# Designing a minibinder against a bacterial SDR family oxidoreductase

The target is a bacterial SDR family oxidoreductase.

Target sequence: MDILVNNAGVNIRKPIEEFDEASWDLVQDTNLKAPFLCSRAVARPMKEQQYGRVINLSSMLGLVALPERSAYCSSKGGVIQLTKVLALEWAPYNINVNALCPGPFATELNTVVMNNPQANQLFLNHIALGRWGRPEELGPVIIFLASEASSFMTGAALVVDGGWTAE

Starting binder: SLLDKAKKVLKALKDDGISDVEIEKDEDGNLVKVFFKAKNLQVEIIGARKADGTTVIVPNVFPADENDPDQDKKLLKAIEKAVKILN

All structures and binding changes here are computed predictions, unconfirmed by measurement.

## Round 1: V61N

The thing to know about V61N is that it is predicted to weaken the interaction with the target. It puts a polar amide in place of a strand-friendly valine on the binder's fourth strand. Neither version is placed reliably on the target, so contacts cannot explain the result. The starting design remains the baseline.

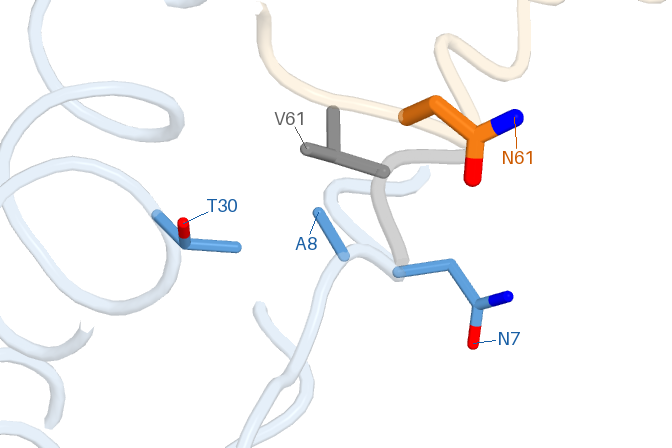
V61N beside target N7, A8 and T30, with the old side chain in gray, the new one in orange and target residues in blue. Only one of the repeated predictions is pictured each time, with dashes for its possible hydrogen bonds; some don't hold up in repeat predictions, and the text doesn't count them.

## Round 2: T55S

The T55S variant shows essentially unchanged predicted binding. On the fourth strand, S55 pairs its backbone with target D2 and I3 and makes further hydrogen bonds to D2. The baseline offers no dependable pose for comparison, but serine keeps threonine's hydroxyl, which may be why little changes. T55 stays.

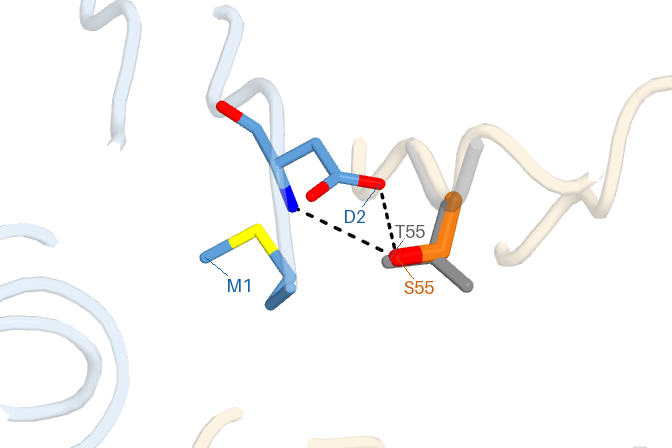
T55S with target M1 and D2.

## Round 3: P59M

Predicted affinity after P59M stands above that of the baseline. Where the proline version has no reliable placement, M59 on the fourth strand forms backbone hydrogen bonds with target V5 and N7. It also rests against target N6, A8, A34, P35 and C38. Proline lacks a backbone NH, so removing it probably lets this strand pair with the target's, a benefit that need not depend on methionine itself. P59M is carried forward.

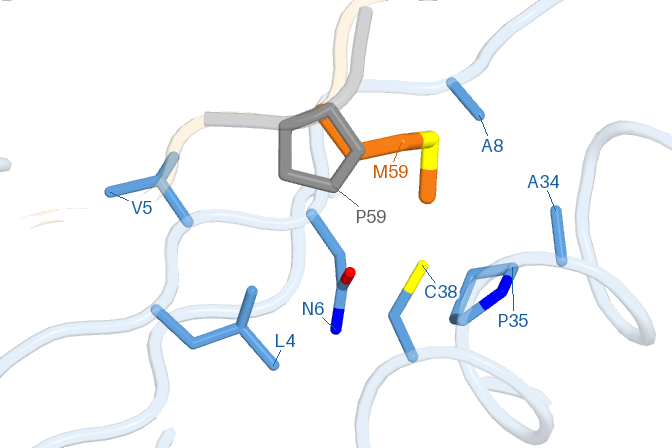
P59M among target L4, V5, N6, A8, A34, P35 and C38.

## Round 4: N87A

The thing to know about N87A is that it strengthens the modelled interaction. At the binder's C-terminus, N87 touches target M1, V42 and P45 and hydrogen-bonds to the backbone of target A41. Alanine keeps only the M1 contact, and binder K84 eases away from target A41. These losses do not explain the gain, though a small residue may fit more comfortably here. N87A joins the baseline.

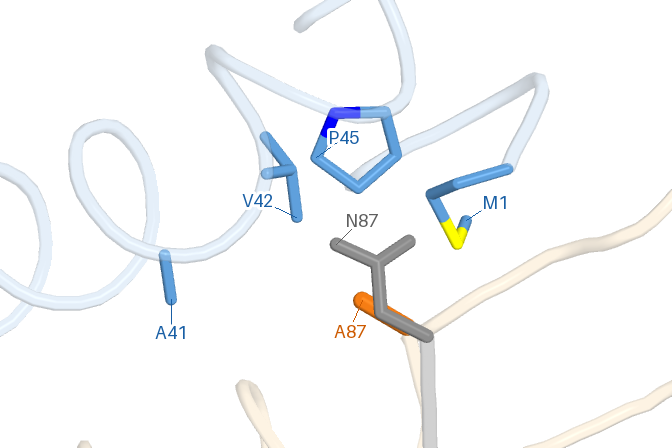
N87A with target M1, A41, V42 and P45.

## Round 5: L76K+K84I

The L76K+K84I variant shows much poorer predicted binding. Both positions lie on the binder's second helix. L76 lies against target D29, K33, A34 and L37, whereas lysine keeps only K33 and L37 and brings its positive charge close to that of K33. Position 84 only grazes target A41 either way.

Elsewhere, gains that include a salt bridge from binder K39 to target D29 come with lost packing at binder M59 and E80. Charge repulsion is a plausible cause of the drop, but neither replacement is tested alone. Both are discarded.

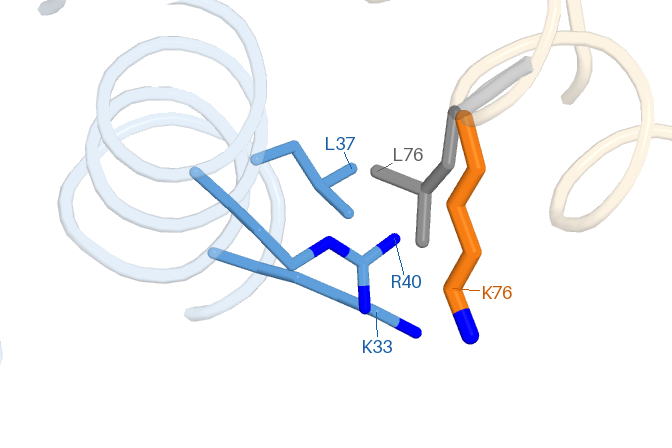
L76K with target K33, L37 and R40, the old binder overlaid on the new pose.

## Round 6: A87I

Computed affinity after A87I stands far below that of the baseline. The terminal residue loses target M1 and finds no lasting partner. The binder shifts, bringing its L41 onto target T30 while parting its M59 from target A8 and its V83 from target C38. A bulky, branched side chain seems to fit poorly where alanine sits. A87 stays.

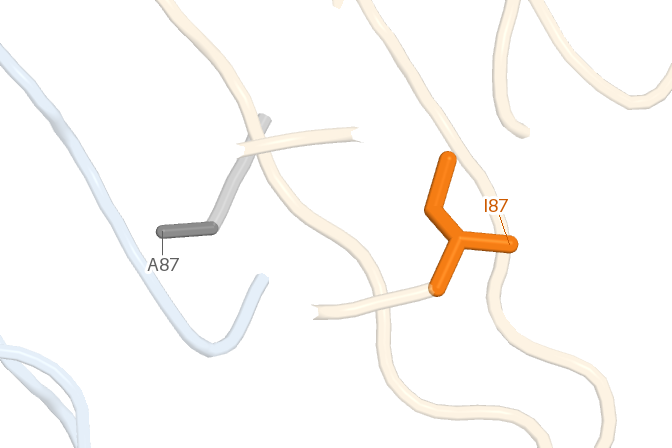
A87I, with the old binder overlaid on the new pose and no target residue near enough to draw.

## Round 7: N60L

The thing to know about N60L is that it is expected to weaken the interaction sharply. N60, on the fourth strand, hydrogen-bonds to target N7. Leucine is similar in size and still touches N7, but its side chain cannot form that bond. Binder L76 also loses target K33 and L37. The likely lesson is that target N7 needs a polar partner. N60 is retained.

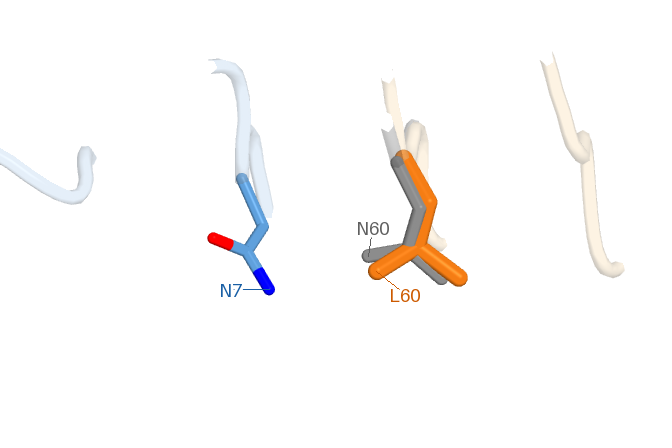
N60L beside target N7.

## Round 8: V56F

The V56F variant shows poorer modelled binding. This fourth-strand position leans on target I3 before and after, so the contacts give no clear cause. The ring finds no extra partner and may suit the space less well than compact valine. The baseline keeps V56.

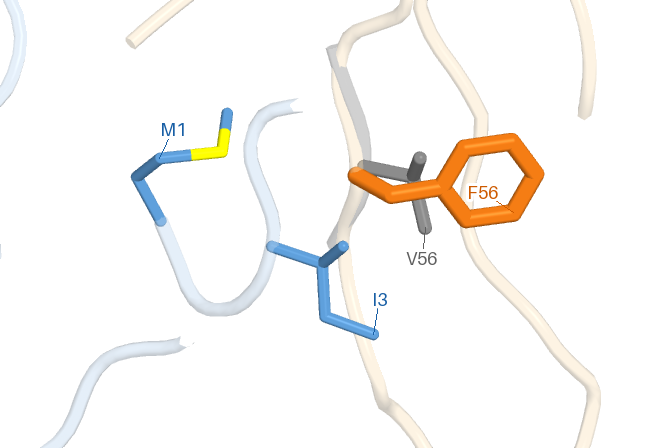
V56F with target M1 and I3.

## Round 9: L41M+L76Q

Predicted affinity after L41M+L76Q falls far below that of the baseline. On the binder's third strand, position 41 trades target V10 and L26 for D29. Position 76 leaves target D29, K33, A34 and L37 and merely brushes target N7.

The pose moves: binder A12 and L13 pick up contacts, but binder K39 approaches the like-charged target K33, and binder E80 loses target L37 and its salt bridge to target R40. Polar glutamine may be a poor substitute for leucine against the target helix, although its effect cannot be separated from that of L41M. Neither is kept.

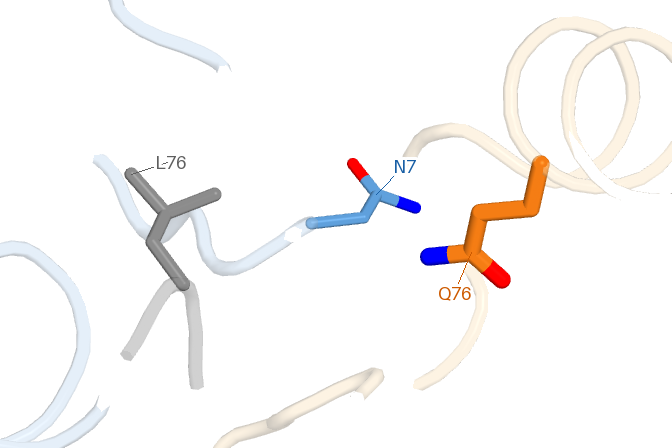
L76Q with target N7, the old binder overlaid on the new pose.

## Round 10: T54S

The thing to know about T54S is that it weakens the computed interaction. Both residues touch target D2 from the fourth strand, leaving the decline unexplained by contacts. Threonine's branched side chain generally favors strand geometry, and serine may hold it less well. T54 stays.

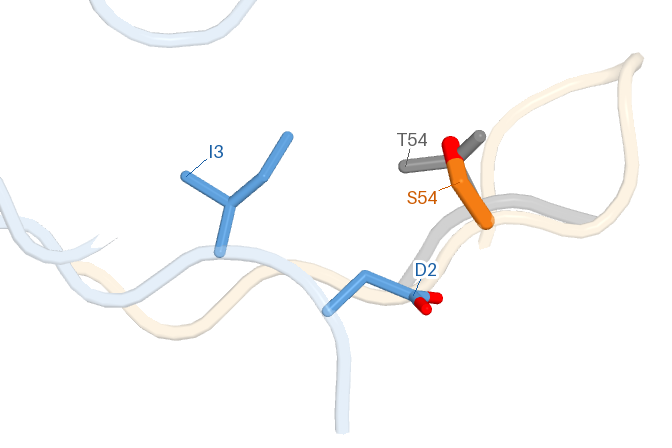
T54S with target D2 and I3.

## Round 11: L41Q+T54S+I57V

The L41Q+T54S+I57V variant shows poorer predicted binding. Q41 keeps target L26 but loses target V10, and S54 still meets target D2. On the fourth strand, V57 preserves isoleucine's packing with target M1 and L4 and its backbone bonds to target I3 and V5. Binder V83 loses target A41. T54S is already unfavorable alone, so the other two replacements cannot be judged individually. The baseline is unchanged.

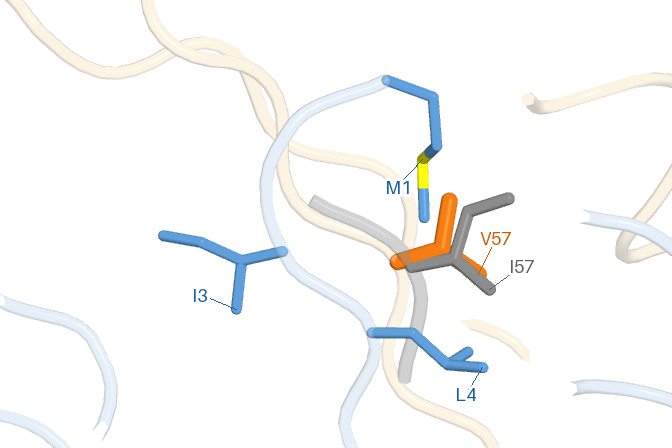
I57V with target M1, I3 and L4.

## Round 12: N40A+A48E

Modelled affinity after N40A+A48E stands above that of the baseline. Binder loop residue N40 has no persistent contact, while A40 settles against target L26. Position 48, on the third strand, has no steady partner in either form, and binder L76 loses target L37. The new nonpolar contact is a reasonable explanation, but an indirect contribution from E48 cannot be excluded. Both replacements are carried forward.

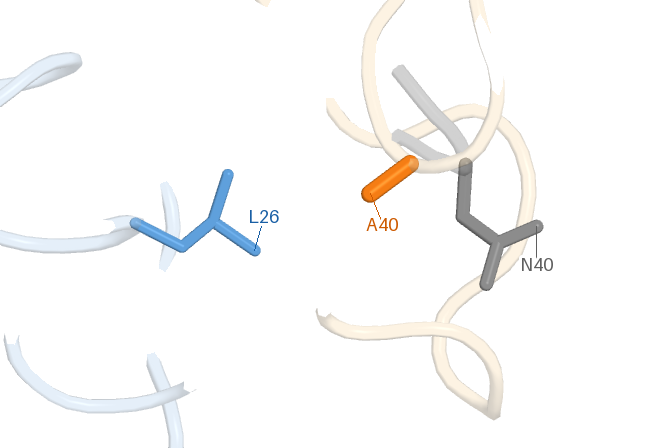
N40A beside target L26.

## Round 13: N60F

The thing to know about N60F is that it greatly weakens the predicted interaction. Like leucine, phenylalanine touches target N7 but gives up the hydrogen bond. Two differently shaped nonpolar residues now fare alike, which supports the inference that the polar bond matters. N60 stays.

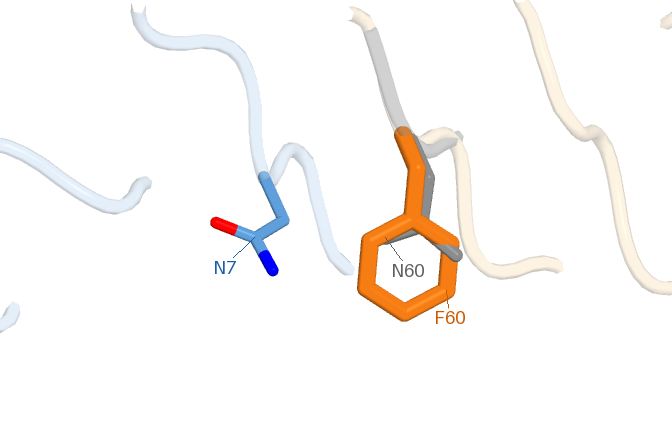
N60F beside target N7.

## Round 14: P69V

The P69V variant shows better computed binding. This binder loop position switches its contact from target S23 to target A22. Valine against alanine is a good nonpolar match, and removing proline may also let the loop adjust. P69V enters the baseline.

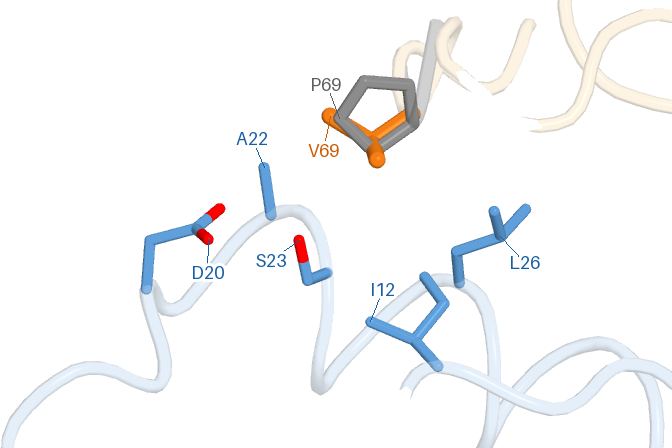
P69V with target I12, D20, A22, S23 and L26.

## Round 15: M59V+V61I+E66S

Predicted affinity after M59V+V61I+E66S stands above that of the baseline. V59 keeps the backbone bonds to target V5 and N7, but of methionine's packing partners it retains only target C38. I61, like valine, pairs with the backbone of target N7 and G9 and touches target A8 and T30. Binder loop position 66 has no stable contact before or after.

No added contact explains the gain. Valine's preference for strands may help at 59, but none of the replacements is isolated. All three are kept.

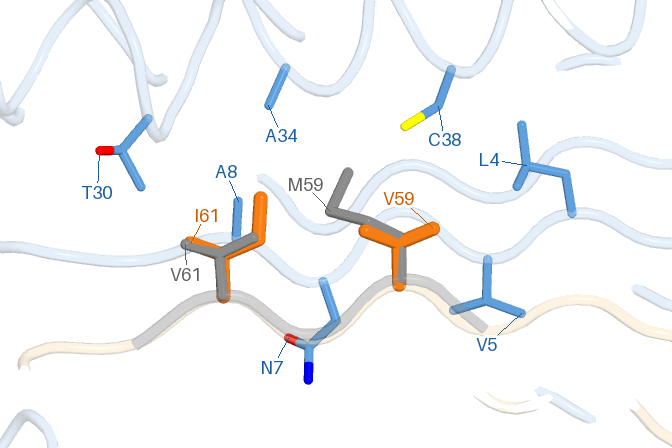
M59V and V61I with target L4, V5, N7, A8, T30, A34 and C38.

## The resulting design

The best design carries N40A+A48E+M59V+V61I+E66S+P69V+N87A, with position 59 having begun as proline. It has a confidently modelled interface and is predicted to bind far better than the start.

Final sequence: SLLDKAKKVLKALKDDGISDVEIEKDEDGNLVKVFFKAKALQVEIIGERKADGTTVIVVNIFPADSNDVDQDKKLLKAIEKAVKILA

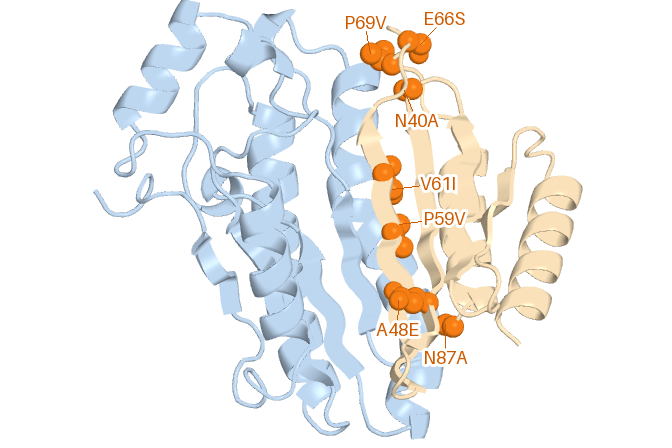
The whole final complex, with the target in pale blue, the binder in pale orange and side chains that differ from the start as orange spheres.

## What this target wants from a binder

The predictions favor a binder strand paired with target residues D2 to G9 through the backbones of T55, I57, V59 and I61. Branched, strand-forming side chains suit this stretch: threonine at 54, valine at 56 and nonpolar residues at 57, 59 and 61. Position 60 does best with asparagine, which hydrogen-bonds to target N7.

Around the strand, the favored design sets nonpolar side chains against the target's helices: A40 and L41 at target L26, V69 at target A22, L76 along target D29 and K33, and V83 at target C38 and A41. Binder E80 adds a salt bridge to target R40, and a small alanine at 87 meets target M1.

The predictions argue against proline at 59, leucine or phenylalanine at 60, serine at 54, phenylalanine at 56 and isoleucine at 87. Asparagine at 61 also looks unfavorable, though it is tried only without a reliable pose. Charged or polar residues at 76, near target K33, appear best avoided too, although that evidence comes only from combined replacements.